User: The target is an ankyrin repeat domain-containing protein from Actinomycetes.

Target sequence: MAEPDLSVLRERAANGDQTAIDILIELAGERGDMDELRGLAENGSSDAADQLIEVATELGDLGELRRLADGGNITAAEQLRELTEE

Starting minibinder: SRLERKLARLIEKLGTEIKSLEIKAMNVAGGRAYYIRMQETDGGRAESARQIFIRLIAAFEKKQAEIAETIREIIETVEALS

Reply: Every structure and outcome here comes from computer prediction, not laboratory measurement.

User: What happens on changing the binder's arginine 55 to isoleucine?

Reply: Predicted binding is far weaker. In the starting design, Arg55 on helix 2 forms salt bridges with target Glu3 and Glu30 and lies against Leu27. The variant cannot be placed reliably on the target, which suggests that this baseline depends on interactions isoleucine cannot replace.

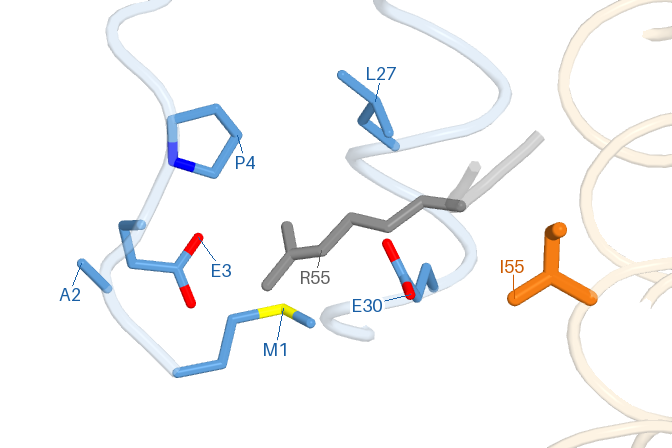
Arginine 55 to isoleucine, overlaid on the baseline pose near target Glu3, Pro4, Leu27 and Glu30, with the old side chain gray, the new one orange and target residues blue. In every panel, a dashed line is a polar contact in that particular model; the text follows the consensus of the predictions, so the two can differ.

User: What about lysine 63 to glutamate?

Reply: The predicted effect is strongly negative. Lys63, on helix 2, pairs with target Glu54. No dependable complex emerges for the variant, plausibly because an attraction becomes a repulsion between two acids.

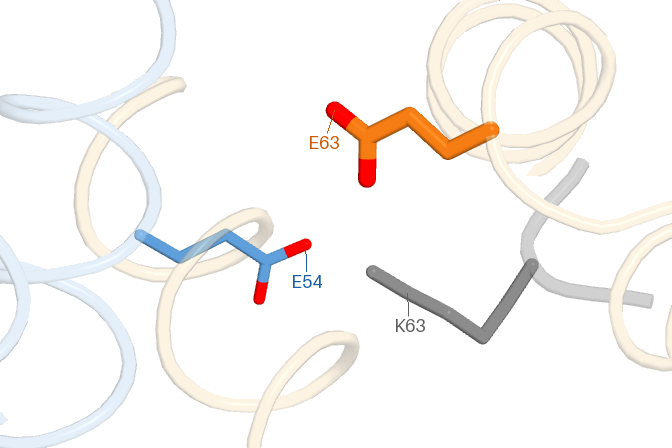
Lysine 63 to glutamate, overlaid on the baseline pose beside target Glu54.

User: And lysine 24 to glutamate?

Reply: This also makes predicted binding much weaker. Lys24, on helix 1, rests against target Glu26 and forms a salt bridge with it. The variant's placement is uncertain, but a negative charge probably suits this acidic patch poorly.

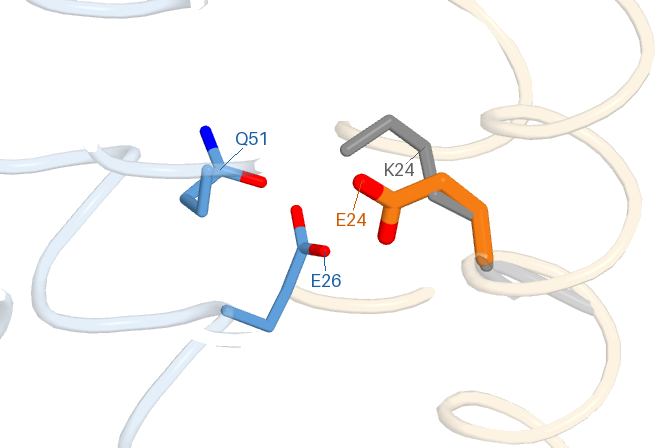
Lysine 24 to glutamate, overlaid on the baseline pose near target Glu26 and Gln51.

User: How does asparagine 27 to alanine fare?

Reply: Predicted binding is far stronger, and this variant becomes the baseline. Asn27, on helix 1, touches target Asp22, whereas alanine sits against target Glu26. Binder Ile23, Met26 and Tyr34 gain contacts with target Gln51, Asp22 and Ile23, respectively, while binder Ser48 and Ile52 lose some of theirs. A small, nonpolar, helix-favoring residue may let helix 1 settle better.

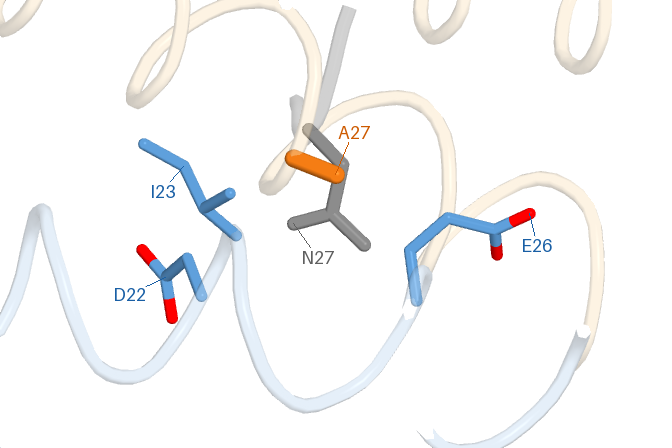
Asparagine 27 to alanine, with target Asp22, Ile23 and Glu26.

User: What does changing the binder's isoleucine 23 to arginine do?

Reply: Its predicted effect is positive, so it is carried forward. Like isoleucine, arginine at this helix 1 position lies against target Asp47 and Gln51, but it adds salt bridges to Glu26 and Glu54 and a hydrogen bond to Gln51. Its long, positive side chain seems a better match for this acidic, polar surface.

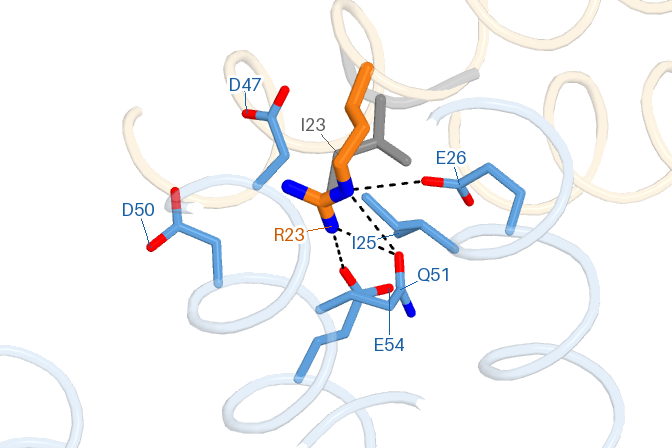
Isoleucine 23 to arginine, with target Glu26, Asp47, Gln51 and Glu54.

User: What about alanine 27 to serine?

Reply: Predicted binding weakens sharply. Alanine nestles against target Glu26, while the serine variant has no trustworthy bound arrangement to inspect. The cost may come from burying a hydroxyl or from serine's lower preference for helices.

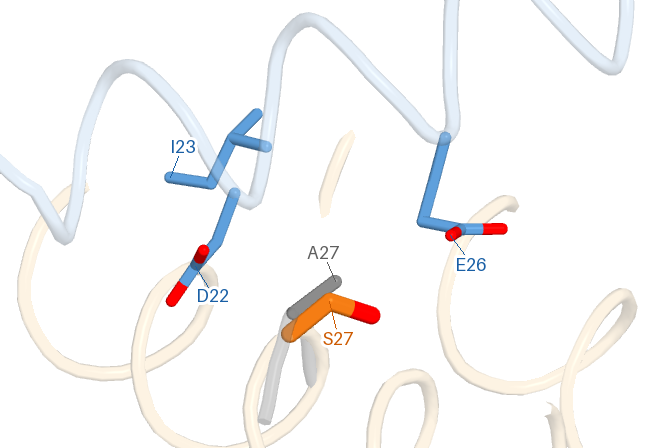
Alanine 27 to serine, overlaid on the baseline pose near target Asp22, Ile23 and Glu26.

User: And arginine 9 to asparagine?

Reply: Predicted binding is about the same, and the baseline stands. Either residue at this helix 1 position only grazes target Glu82, so the site appears to contribute little.

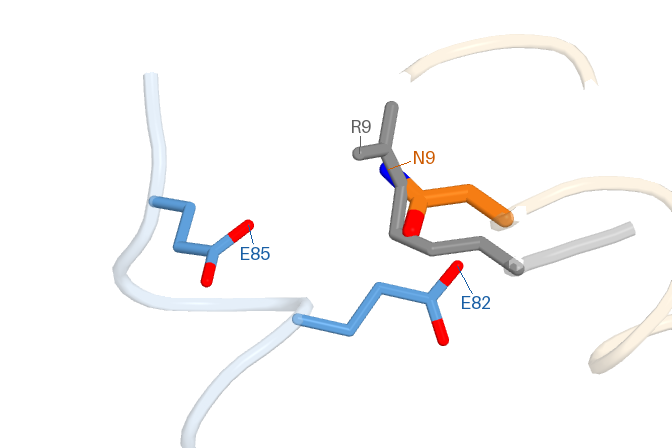
Arginine 9 to asparagine, with target Glu82 and Glu85.

User: What comes of arginine 37 to glutamate?

Reply: Predicted binding is stronger, making this the new baseline. Arg37, on helix 1, holds a positive charge close to target Arg12, and glutamate replaces that mismatch with a salt bridge. This likely explains the gain: although the target's binding surface is mostly acidic, this spot is basic.

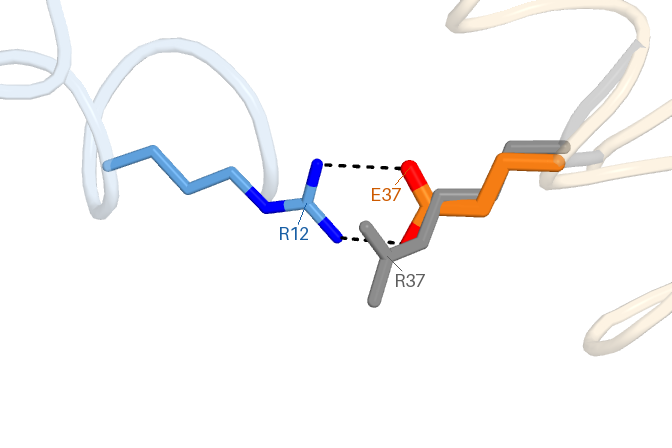
Arginine 37 to glutamate, with target Arg12.

User: How about glycine 31 to alanine?

Reply: The predicted effect is neutral, so glycine stays. Gly31, on helix 1, scarcely reaches target Ile23, and alanine's methyl makes fuller contact. Binder Arg55 meanwhile loses its contact with target Leu27, which may offset any benefit.

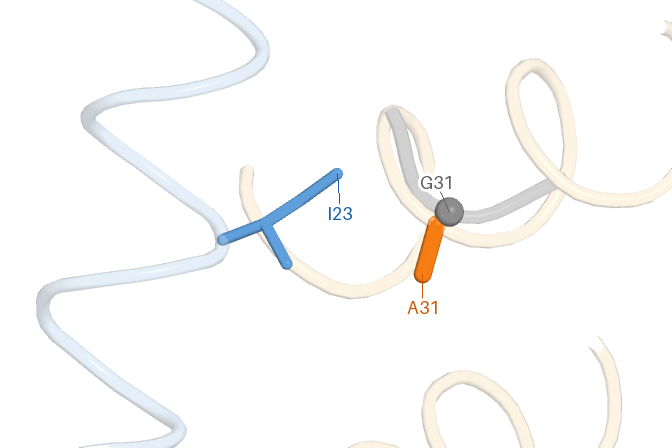
Glycine 31 to alanine, with target Ile23.

User: What happens with arginine 23 to asparagine?

Reply: The variant has weaker predicted binding. Asparagine still touches target Asp47, but arginine's salt bridges to Glu26 and Glu54 and its hydrogen bond to Gln51 are gone. With isoleucine also faring worse than arginine, reach and positive charge both seem useful here.

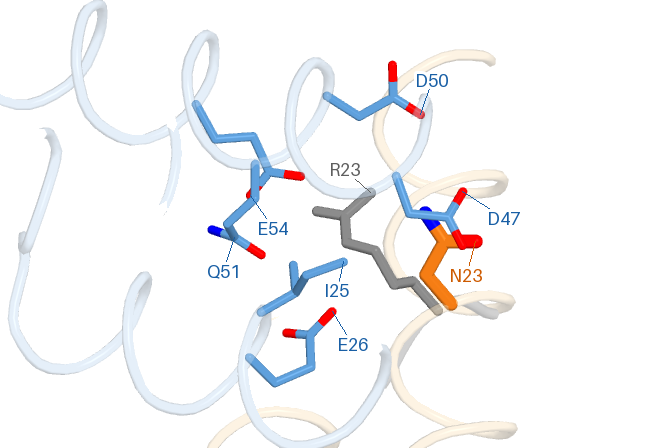
Arginine 23 to asparagine, with target Glu26, Asp47, Gln51 and Glu54.

User: And serine 48 to threonine?

Reply: Predicted binding holds level, and serine is retained. Ser48, on helix 2, hydrogen-bonds to the backbone of target Asp5, while threonine leans on target Pro4 instead. It looks like an even trade of a polar contact for a nonpolar one.

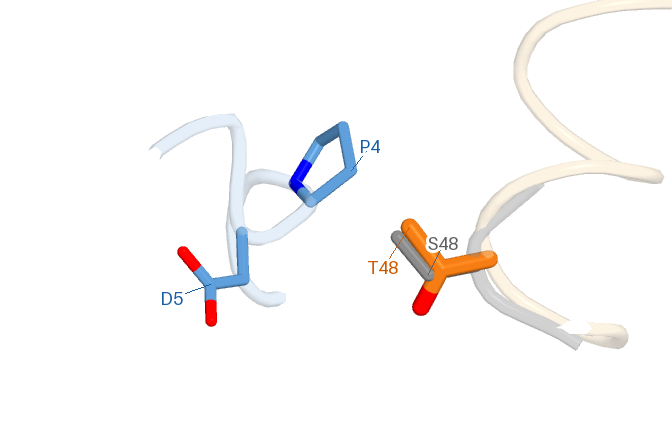
Serine 48 to threonine, with target Pro4 and Asp5.

User: What does glycine 31 to valine do?

Reply: It leaves predicted binding essentially unchanged and is not kept. Valine meets target Ile23 more fully than glycine does, but binder Leu56 loses touch with that same residue. As with alanine, filling this space brings no evident net benefit.

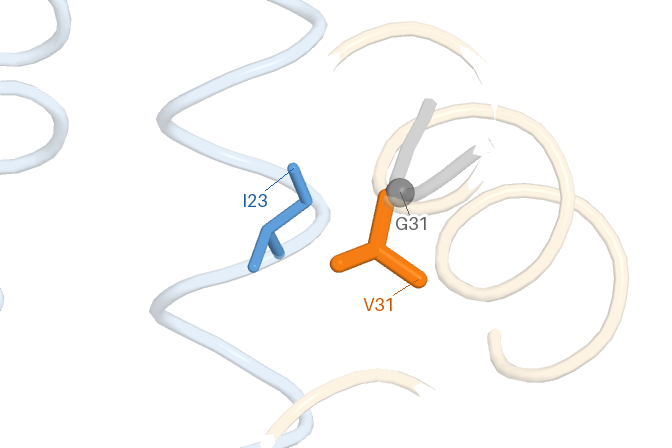
Glycine 31 to valine, with target Ile23.

User: How does serine 20 to asparagine compare?

Reply: The predicted effect is negligible, so Ser20 remains on helix 1. Its hydrogen bond to target Glu54 gives way to simple packing. Binder Lys19 gains a salt bridge to target Asp50, and binder Lys24 a hydrogen bond to target Gln51, perhaps compensating.

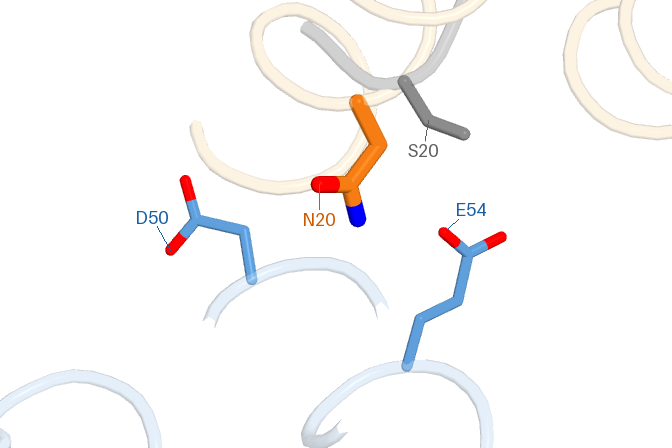
Serine 20 to asparagine, with target Asp50 and Glu54.

User: What about glutamate 12 to arginine together with threonine 16 to arginine?

Reply: The pair strengthens predicted binding, and both helix 1 changes enter the baseline. Binder Glu12 sits near the like charges of target Glu78 and Glu82, and Thr16 has no consistent partner. Afterward, both arginines form salbridges with Glu82, and Arg16 also touches and hydrogen-bonds to target Gln79. Better charge matching is a likely reason, though neither change can be credited alone.

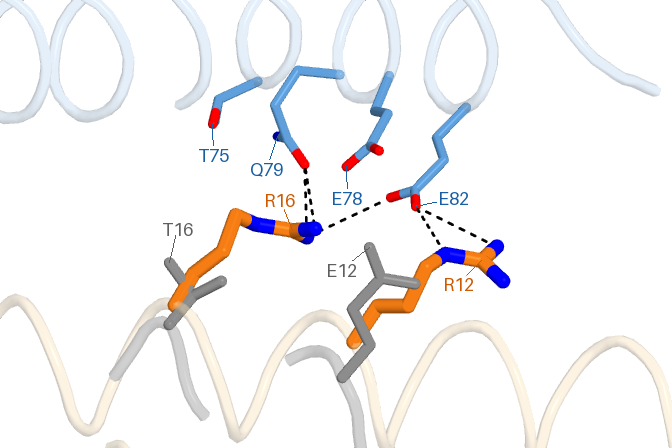
Glutamate 12 to arginine and threonine 16 to arginine, with target Thr75, Glu78, Gln79 and Glu82.

User: And the binder's arginine 12 to tryptophan?

Reply: There is no real difference in predicted binding, so arginine stays. Tryptophan lies across target Glu78, Gln79 and Glu82, and the salt bridges from binder positions 12 and 16 to Glu82 both disappear. Broad packing may substitute for them, or what matters at position 12 may be simply avoiding a negative charge.

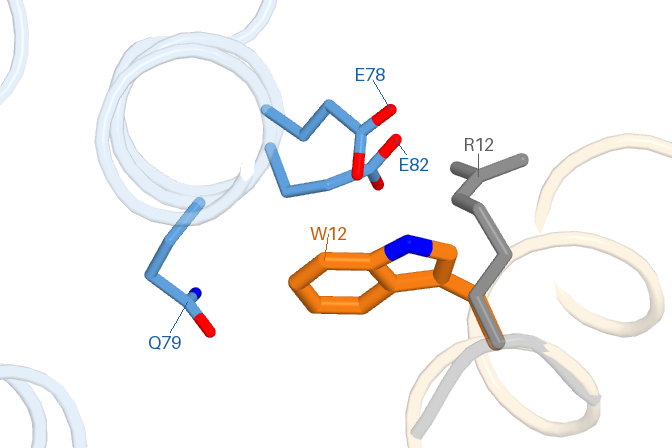
Arginine 12 to tryptophan, with target Glu78, Gln79 and Glu82.

User: What is the result of arginine 55 to leucine?

Reply: Predicted binding is comparable, and the baseline keeps arginine. Leucine gives up the salt bridge to target Glu3 but preserves packing with Pro4 and Leu27, while binder Ala59 and Lys62 take over contact with target Glu30. A charge at position 55 thus seems dispensable here. Leucine may fit the helix better than the beta-branched isoleucine, or this baseline may be more tolerant than the starting design.

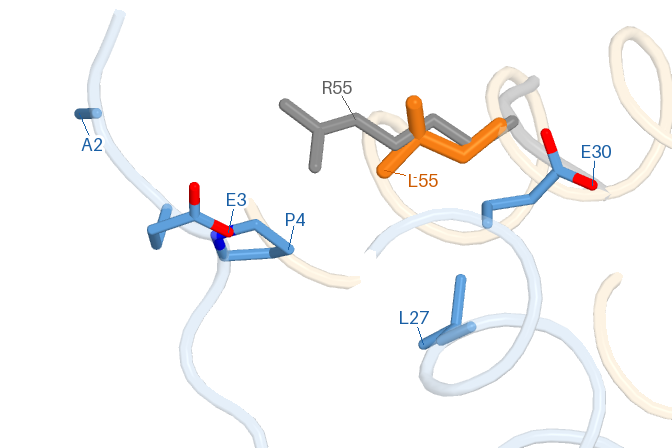
Arginine 55 to leucine, with target Glu3, Pro4, Leu27 and Glu30.

User: How about alanine 27 to arginine with alanine 68 to glutamate?

Reply: Together they have a negative predicted effect. Arg27 keeps alanine's contact with target Glu26, adds a salt bridge to it, touches Asp22 and hydrogen-bonds to Gln51. Binder Arg23, however, loses its own bonds to Glu26 and Gln51 and pairs with target Asp50, suggesting that the arginines compete. Position 68, on helix 2, has no lasting target contact either way, but its change may still contribute.

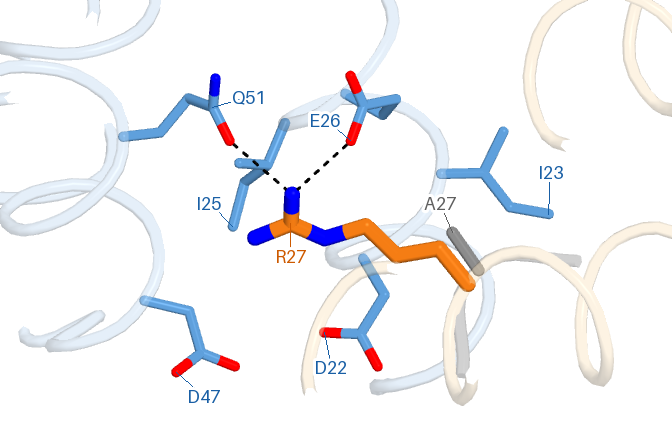
Alanine 27 to arginine, with target Asp22, Glu26, Asp47 and Gln51.

User: What about alanine 27 to glycine with leucine 56 to glutamate?

Reply: Predicted binding is far weaker. In the baseline, Ala27 meets target Glu26, and Leu56 on helix 2 covers target Ile23 and Leu27. The variant finds no convincing position on the target. Glycine could loosen helix 1, and glutamate would bring a charge to a hydrophobic patch, but their effects cannot be separated.

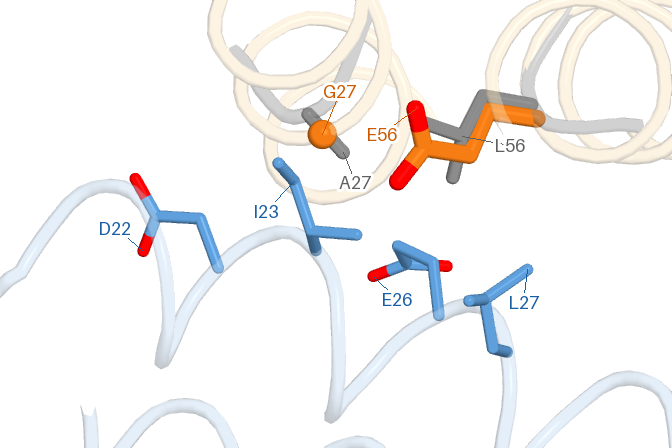
Alanine 27 to glycine and leucine 56 to glutamate, overlaid on the baseline pose near target Asp22, Ile23, Glu26 and Leu27.

User: And the binder's glutamine 51 to lysine?

Reply: The predicted effect is neutral, and the change is not adopted. Glutamine, on helix 2, only brushes target Pro4, and lysine finds no regular partner, so the added charge probably has little to act on.

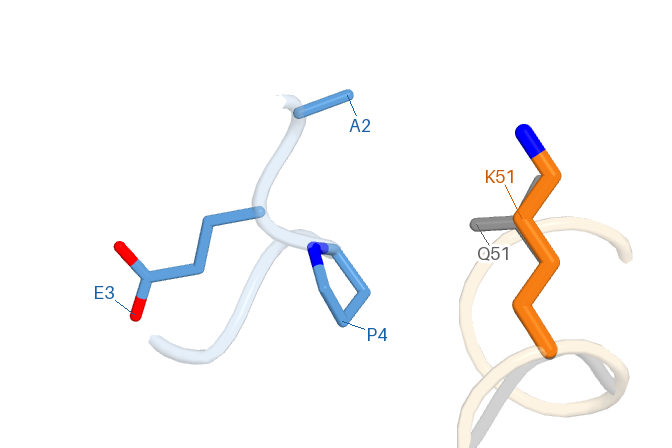
Glutamine 51 to lysine, with target Ala2, Glu3 and Pro4.

User: Which design is best overall?

Reply: It combines glutamate 12 to arginine, threonine 16 to arginine, isoleucine 23 to arginine, asparagine 27 to alanine and arginine 37 to glutamate. Its predicted binding is far stronger than the starting design's, and its interface is modelled with confidence.

Final sequence: SRLERKLARLIRKLGREIKSLERKAMAVAGGRAYYIEMQETDGGRAESARQIFIRLIAAFEKKQAEIAETIREIIETVEALS

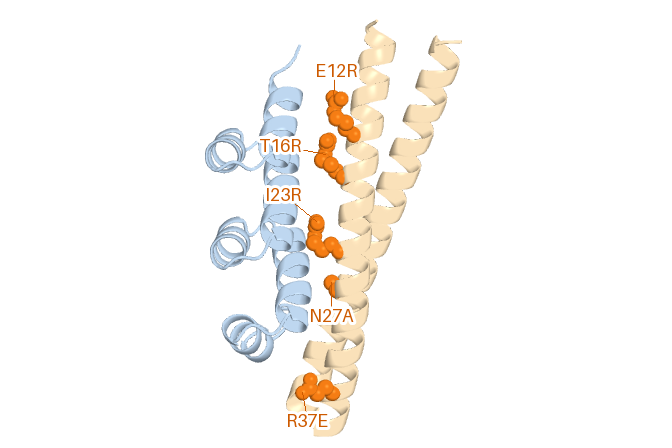
The whole final complex, with the target pale blue, the binder pale orange and side chains that differ from the start as orange spheres.

User: What does this target want from a binder?

Reply: The predictions favor charges matched to each local patch. Long, positive side chains at binder positions 23, 24 and 63 engage target Glu26 and Glu54, while glutamate at 37 suits target Arg12. Arginines at 12 and 16 are favored as a pair near target Gln79 and Glu82, though tryptophan does about as well at 12.

At position 27, the predictions favor small, nonpolar alanine. Hydrophobic contacts complete the modelled interface: binder Tyr34 meets target Val8 and Leu9, and binder Ile52 and Leu56 together cover target Pro4, Leu6, Ile23 and Leu27, although no variant isolates their contributions. Position 55 accepts arginine or, in the final background, leucine. The changes at binder positions 9, 20, 31, 48 and 51 make little difference.

The predictions disfavor glutamate at 24 or 63, arginine at 37, asparagine or isoleucine at 23, serine or asparagine at 27 and, at least in the starting design, isoleucine at 55.